# Fitting a minibinder to a helical face of bacterial superoxide dismutase

This site on a bacterial superoxide dismutase posed a problem of mixed chemistry. Its helices displayed nonpolar side chains among amides, acids and bases, so a binder had to cover greasy surface without stranding polar groups away from water or a partner.

Target sequence: MKKPAFLSILWVIAATGTLWAAMPRADAHCQIPCGIYDDPVRFTQLEEHIATIEKSMKQIIDLADEAEHANQLVRWVMNKEDHAGQFADIVTAYFLQQRIKPAAKDDDMYNDYIEHVTLCHKMLVTVMKAKQTTDLAHCETLRALVAEFRETYFHEH

Starting minibinder, 64 residues: SIYDMGLAELVKYMLEKGKPDIEDLRKVLKVLYKRYNNGDDISDEERAEVKEAIEILEDFLEGQ

Computed backbone of the complex, before any changes:
């Protein structure tokens, strides 16, 4: 009995297609220099956002009884919202999604992973409260959290 | 640019871009009432724009 040559051709095509599909994409332009992160710049941006949120809070407090400054008050409310959003975007999109790698419970890095995620969650909750109020204490708390996260982050990275 | 918007347009833009906390919005509304009622130097056109901003913000807050 003779083997059908057609089945041999299917094996070759399947193996070739599998290899091609496993190749990494080279053109994500991506990334020249690919995977290079500037972590210190992100911490500077977080600190600058806190300062701008705090300034916005002070301006909202000062303008809240000033009938002549309604346009300015609205702009400071929006500025606080915007910079709180930018702070949260850095914490989520840069740190949580890209820089903090999951670790299993039996990994030596597990405790560091949990600490980093916990600090990021605390920062997100606190910046949400800063977005929602003019309580300057939230800016003090954010500064302390960013400082603690910087210390633990650069100890690992 | 938000620096080129009139007050009613700016309030509408603020509400469309996000949802500021209700406490911040009440502060804005309080200032708008003061300007409408006690603004000695505002023109009839400015008073009408302040009234429109109040209506926009009141309608939003009623839906909350």

All structures, and all verdicts on whether binding rose, fell or held, came from computation rather than measurement. Each design was built on the best so far, the incumbent, and compared with it. Below, residues numbered 60 or higher are the target's, and the rest are the binder's.

## The first helix and Asn71

The first design made p.Leu10Val in the binder's first helix, where leucine lay against the target's Asn71, Val74 and Arg75. It produced far looser predicted binding than the start. No reliable bound arrangement emerged; the shorter, β-branched valine perhaps could not span that surface.

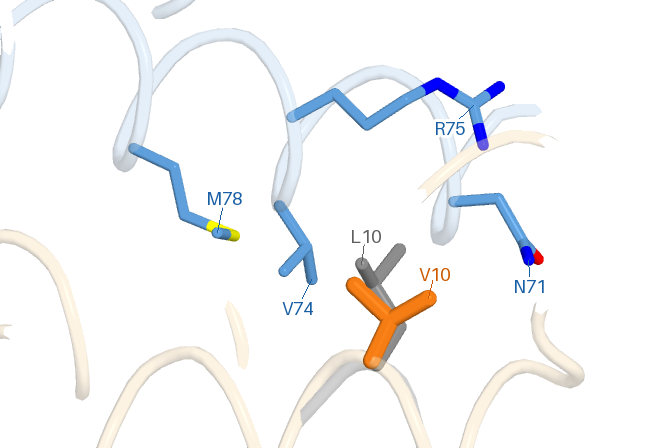
The p.Leu10Val variant laid onto the earlier pose near Asn71, Val74, Arg75 and Met78, with the old side chain gray, the new one orange and target residues blue. Dashes in these pictures mark polar contacts in a single prediction; a bond that most other predictions lack is treated as absent in the text.

Nearby, p.Leu7Thr replaced a leucine touching Ala70 and Asn71. Predicted binding went up, and this design became the incumbent. Thr7 gave up Ala70 but hydrogen-bonded to Asn71, while the Ile2 backbone gained a hydrogen bond to Arg75. A small hydroxyl side chain probably suited the target's amide better than hydrocarbon did.

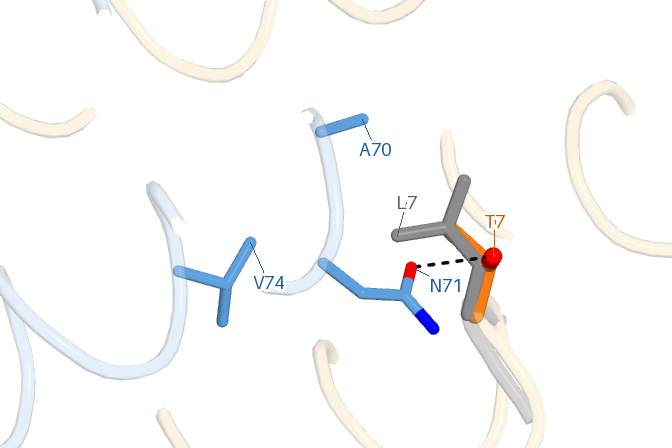
The p.Leu7Thr edit beside Ala70, Asn71 and Val74.

## The charged rim and the central surface

In the second helix, p.Asp24Gln changed an aspartate that touched Val77 and formed a salt bridge with Lys80, close to the like-charged Glu81. The binder was predicted to grip more loosely than the incumbent. Gln24 hydrogen-bonded to Lys80 and the Lys131 backbone but left Val77, suggesting that its longer chain fitted poorly.

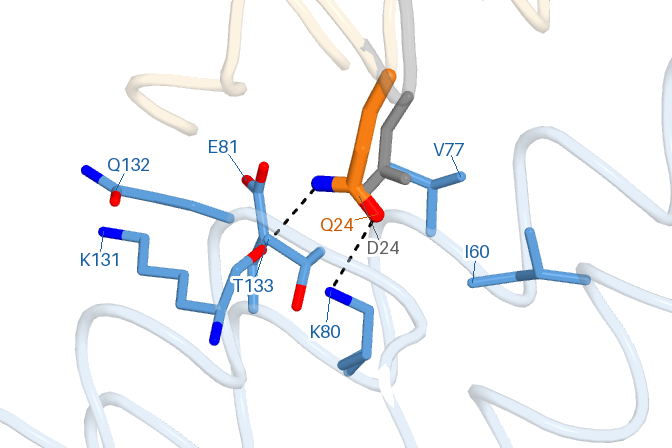
The p.Asp24Gln edit among Val77, Lys80, Glu81 and Lys131.

The next design paired p.Tyr3Phe with p.Lys34Arg. Tyr3, in the opening loop, rested on Arg75, and Lys34, in the second helix, formed a salt bridge with Asp65. With both edits in the sequence, predicted affinity was much lower. Phe3 still met Arg75, and Arg34 kept the bridge while adding contacts with Ala67 and the Asp65 backbone. The contacts did not explain the loss.

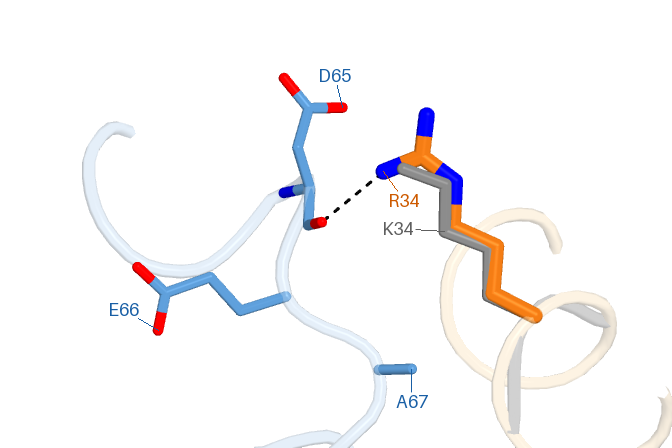
The p.Lys34Arg edit near Asp65, Glu66 and Ala67, with the old binder laid onto the new pose.

Then came p.Leu10Phe, at the leucine spanning Asn71, Val74 and Arg75. Relative to the incumbent, computed affinity was greatly lowered. The binder's placement became uncertain, possibly because a rigid ring crowded the interface.

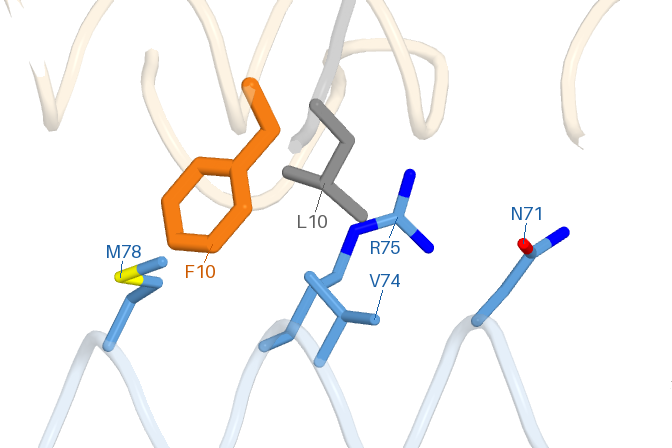
The p.Leu10Phe edit facing Asn71, Val74, Arg75 and Met78.

Another design combined p.Tyr3Trp, beside Arg75, with p.Arg35Ile, at a second-helix arginine touching Ala67. Together they produced far looser predicted binding. Trp3 stayed on Arg75, and Ile35 reached both Ala67 and Ala70. Removing a positive charge near the target's acidic loop may have hurt, but neither edit was tested alone.

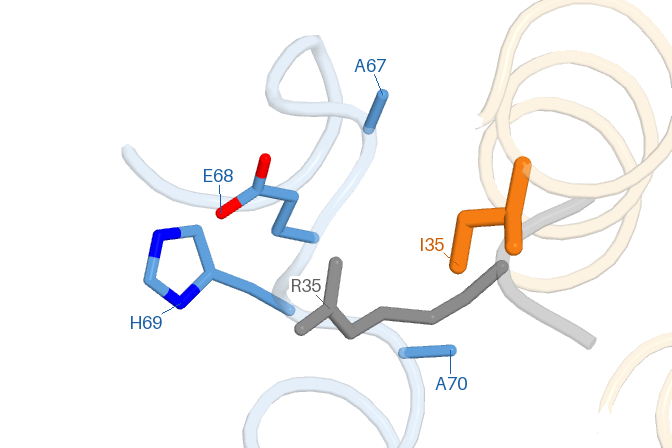
The p.Arg35Ile edit near Ala67, Glu68 and Ala70.

With p.Leu10Asn, an amide replaced the leucine lying across Asn71, Val74 and Arg75. Predicted binding went down steeply. No dependable complex was modelled. Asparagine resembles leucine in outline, but burying it against Val74 would probably cost hydrogen bonds to water.

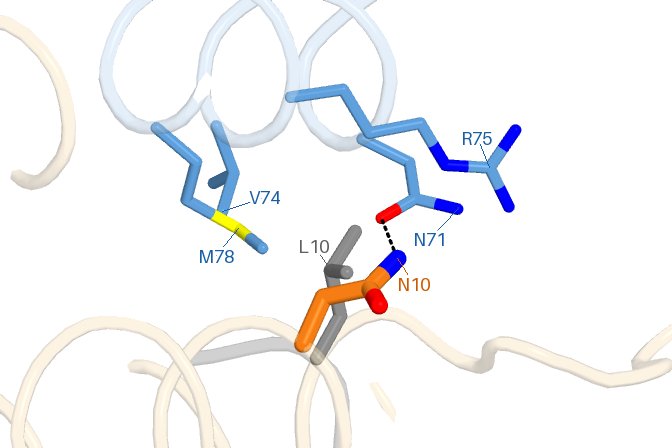
The p.Leu10Asn edit opposite Asn71, Val74, Arg75 and Met78.

## The acidic loop

The edits p.Lys34Arg and p.Arg35Leu changed the partners of Asp65 and Ala67, respectively. This binder was expected to hold the target more loosely than the incumbent did. Arg34 kept its salt bridge and hydrogen-bonded to the backbone of Ala64 and Asp65, while Leu35 still touched Ala67. However, a Lys30–Asp65 salt bridge and the Ile2–Arg75 hydrogen bond disappeared, which may have outweighed the gains.

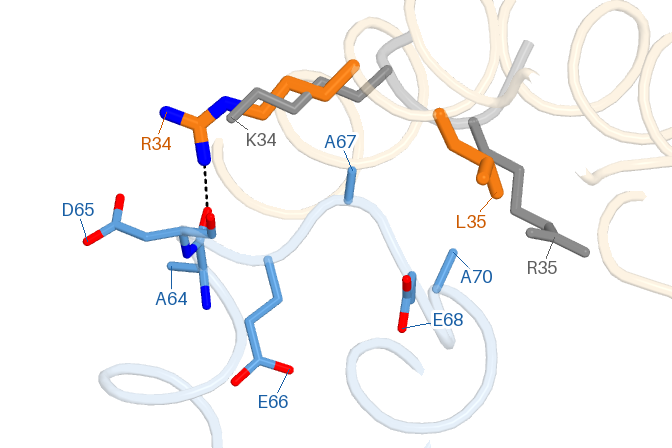
The p.Lys34Arg and p.Arg35Leu edits along Ala64, Asp65, Ala67 and Glu68.

## Around Val77 and Met78

In the loop between the first two helices, p.Pro20Val replaced a proline touching Val77 and Glu81. Once it was in the sequence, modelled affinity was lower. Val20 retained only Val77, although Arg35 gained a salt bridge to Glu68. Proline's ring restricts the backbone and may have held this loop in a useful shape.

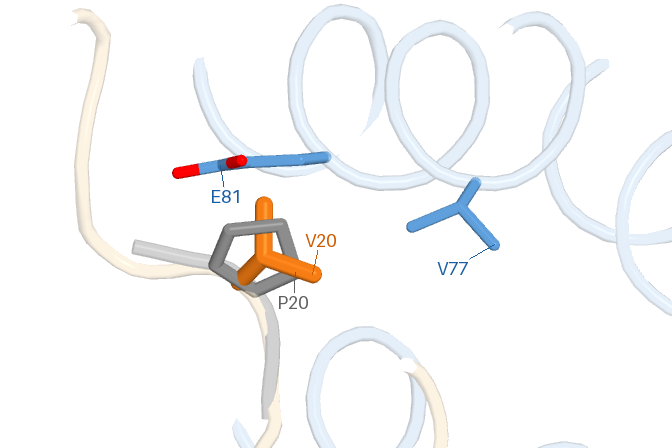
The p.Pro20Val edit beside Val77 and Glu81.

Next was p.Tyr13Asp, at a first-helix tyrosine that covered Met78. Against the incumbent, predicted affinity was lowered. Asp13 only grazed Met78, and a short carboxylate was presumably a poor substitute for an aromatic face against methionine.

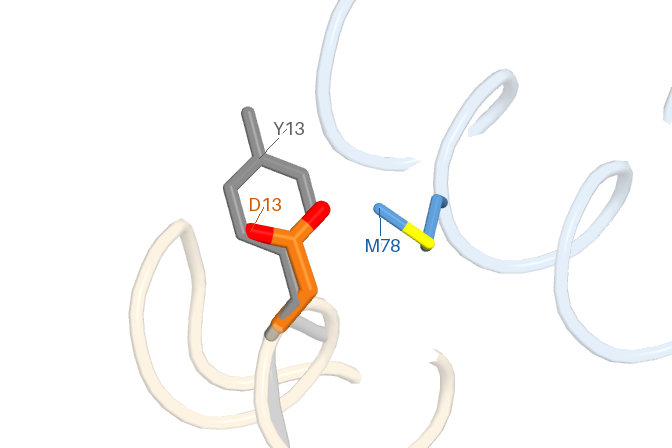
The p.Tyr13Asp edit next to Met78.

In the opening loop, p.Ile2Glu altered a residue that both leaned on Arg75 and hydrogen-bonded to it through the backbone. It produced looser predicted binding. Glu2 preserved the hydrogen bond but lost the close packing and formed no salt bridge. Nonpolar contact with the arginine apparently mattered more than an opposite charge nearby.

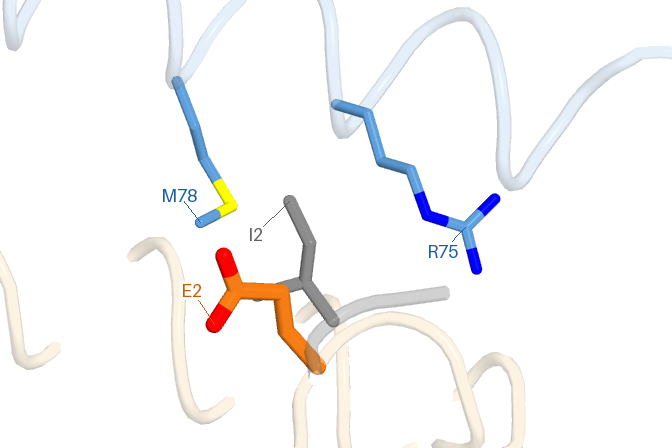
The p.Ile2Glu edit near Arg75 and Met78.

One design joined p.Tyr13Ala to p.Pro20Lys, replacing the ring over Met78 and the proline against Val77 and Glu81. Computed binding fell sharply. Ala13 scarcely reached Met78, and Lys20 found no lasting partner. The binder's Lys17 met Met78 instead, and Lys19 reached Val77 and Glu81, suggesting a rearrangement that failed to compensate.

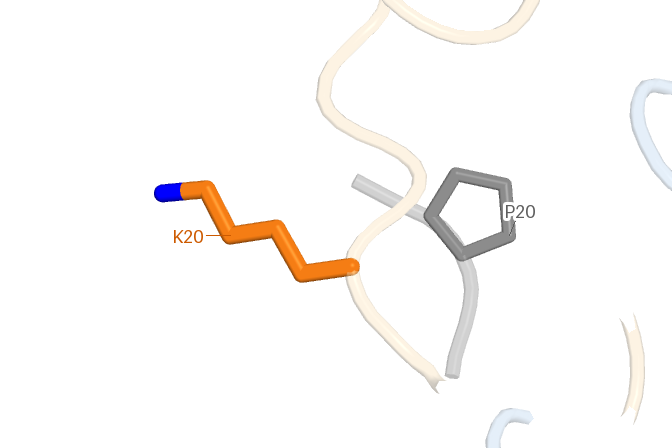
The p.Pro20Lys edit, with the old binder laid onto the new pose and no target residue close enough to draw.

The pair p.Leu10Ala and p.Met14Phe changed the leucine on Asn71, Val74 and Arg75 and the first-helix methionine on Val74, Val77 and Met78. The modelled grip was far looser than the incumbent's. The complex could not be placed reliably. Shrinking one side chain evidently did not balance enlarging the other, though their separate effects were unknown.

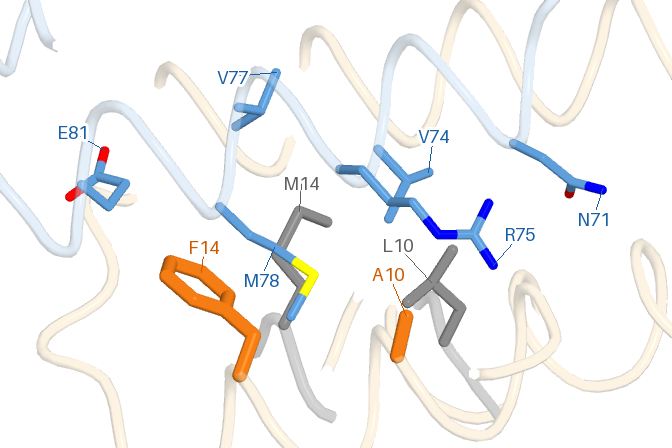
The p.Leu10Ala and p.Met14Phe edits across Asn71, Val74, Val77 and Met78.

The single edit p.Met14Ile changed the same methionine, with its contacts to Val74, Val77 and Met78. With it in place, predicted affinity was much lower. Again no trustworthy arrangement emerged. Isoleucine is also nonpolar, so methionine's long, flexible, unbranched shape was probably what fitted.

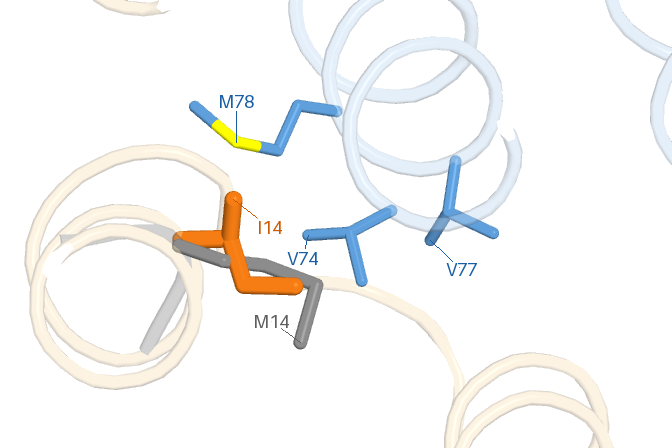
The p.Met14Ile variant laid onto the earlier pose beside Val74, Val77 and Met78.

## The flanks, from Ala67 to Thr134

In the second helix, p.Lys27Arg accompanied p.Arg35Leu; Lys27 had hydrogen-bonded to Thr134, and Arg35 had touched Ala67. Relative to the incumbent, expected affinity was lowered. Arg27 merely brushed Ile60, Thr133 and Thr134, Leu35 stayed on Ala67, and the Lys30–Asp65 bridge vanished. Lost polar contacts were a plausible cause, but neither edit could be singled out.

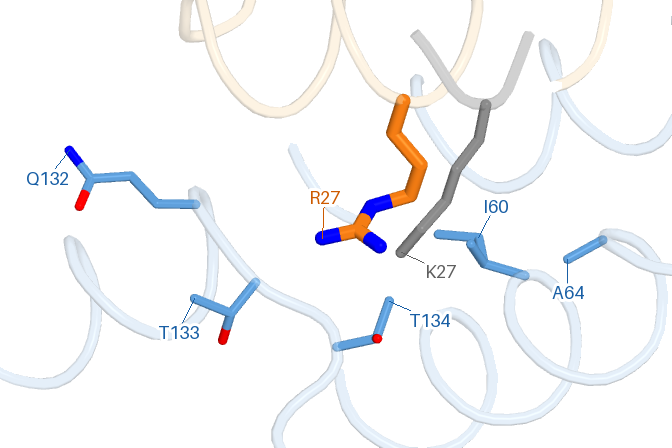
The p.Lys27Arg edit near Ile60, Thr133 and Thr134.

The following design carried p.Asp21Gln, at a loop aspartate touching Gln132, and p.Leu25Ala, at a second-helix leucine with no persistent target contact. The pair produced tighter predicted binding and became the incumbent. Gln21 touched Lys131 as well as Gln132, and its backbone hydrogen-bonded to Glu81, while Ala25 still had no regular partner. Longer reach and less negative charge near Glu81 may have helped, but the credit belonged to both edits together.

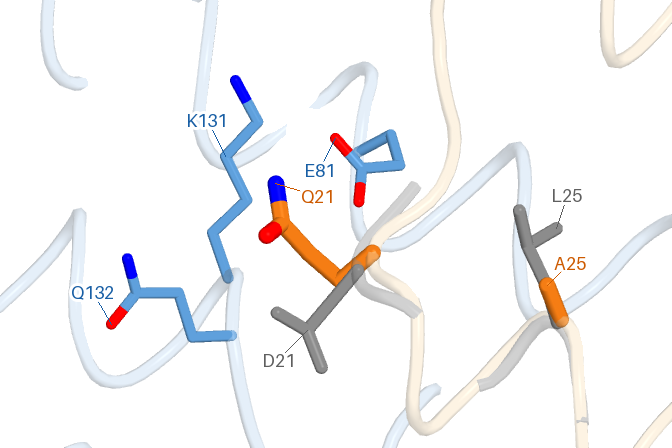
The p.Asp21Gln and p.Leu25Ala edits, with Glu81, Lys131 and Gln132.

On this background, p.Leu10Phe again replaced the leucine against Asn71, Val74 and Arg75. Predicted binding dropped steeply. The placement was once more unreliable, suggesting that the loop-side changes had made no room for a ring.

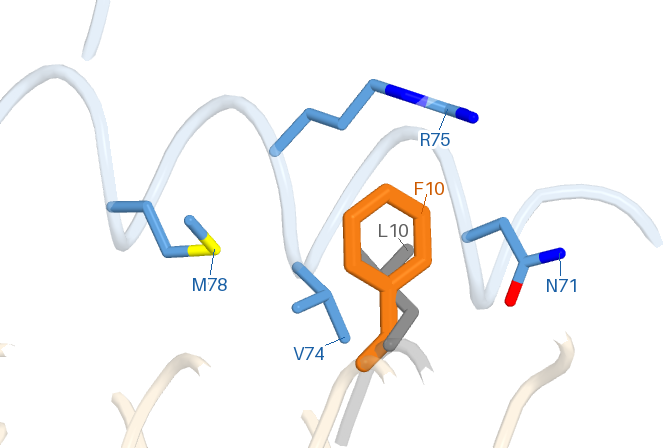
The p.Leu10Phe edit in the new background, near Asn71, Val74, Arg75 and Met78.

The edit p.Arg35Tyr substituted an aromatic side chain for the arginine beside Ala67. The binder was predicted to grip far more loosely than the incumbent. No convincing complex was obtained. As with isoleucine and leucine here, losing a flexible positive side chain near Glu68 may have been costly.

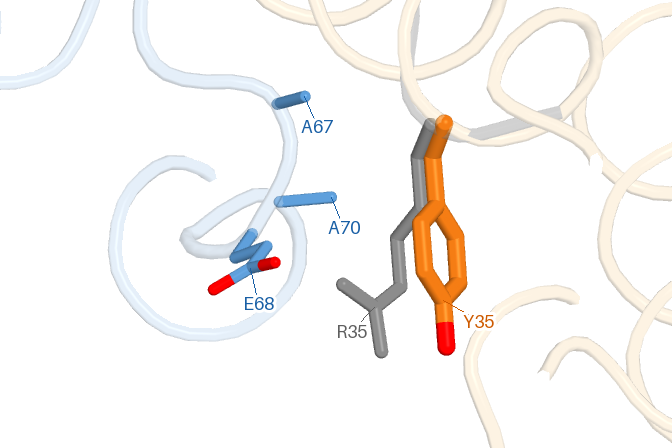
The p.Arg35Tyr edit beside Ala67, Glu68 and Ala70.

With p.Asp24Asn, an amide replaced the aspartate that touched Val77, paired with Lys80 and lay near Glu81. Once it was in the sequence, predicted affinity was higher, and the edit was kept. Asn24 stayed on Val77 and hydrogen-bonded to Glu81 and the Lys131 backbone. The Lys80 bridge was lost, as were the Met14–Val77 and Lys27–Thr134 contacts. Both amides tried here removed the repulsion, but only asparagine retained Val77 and bonded to Glu81, so length probably made the difference.

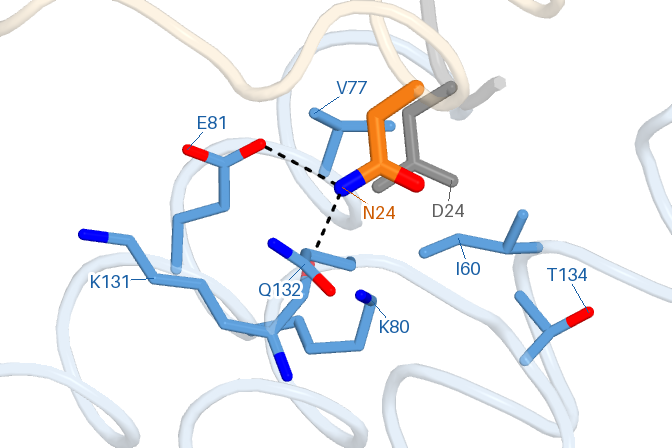
The p.Asp24Asn edit among Val77, Lys80, Glu81 and Lys131.

## The whole interface

That design was the best overall. It carried p.Leu7Thr, p.Asp21Gln, p.Asp24Asn and p.Leu25Ala, had a confidently modelled interface, and was predicted to bind far better than the start.

Final sequence: SIYDMGTAELVKYMLEKGKPQIENARKVLKVLYKRYNNGDDISDEERAEVKEAIEILEDFLEGQ

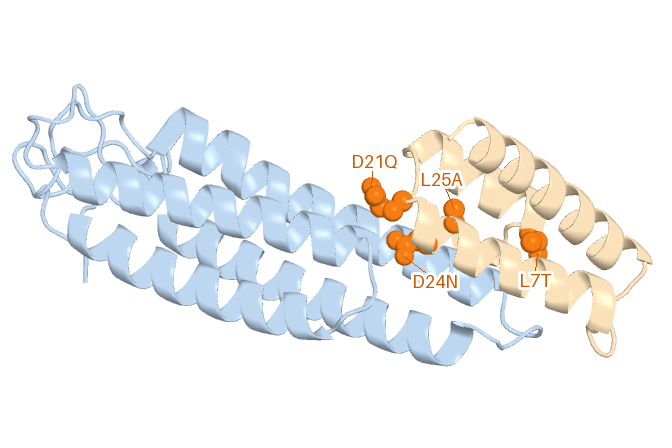
The final complex, with the target pale blue, the binder pale orange and side chains that differ from the start as orange spheres.

The predictions favored a closely fitted nonpolar center, with the binder's Leu10 and Met14 over the target's Val74 and Tyr13 covering Met78. Ile2 and Tyr3 lay along Arg75. Val28 and Val31 covered Leu73 and its neighbors, although neither was edited.

Around that center, they favored neutral hydrogen-bonding side chains of suitable length: threonine at position 7 for Asn71, asparagine at 24 for Glu81 and the Lys131 backbone, and glutamine at 21, tested only alongside Ala25. The acidic loop was met by positive charges, with Lys30 and Lys34 at Asp65 and Arg35 at Glu68.

The predictions argued against resizing Leu10 or making it polar, branching Met14, removing the rings of Tyr13 or Pro20, placing an acid at position 2, lengthening residue 24, or trading Arg35 for an uncharged side chain. They favored preserving the center's shape and tuning the polar chemistry at its edge.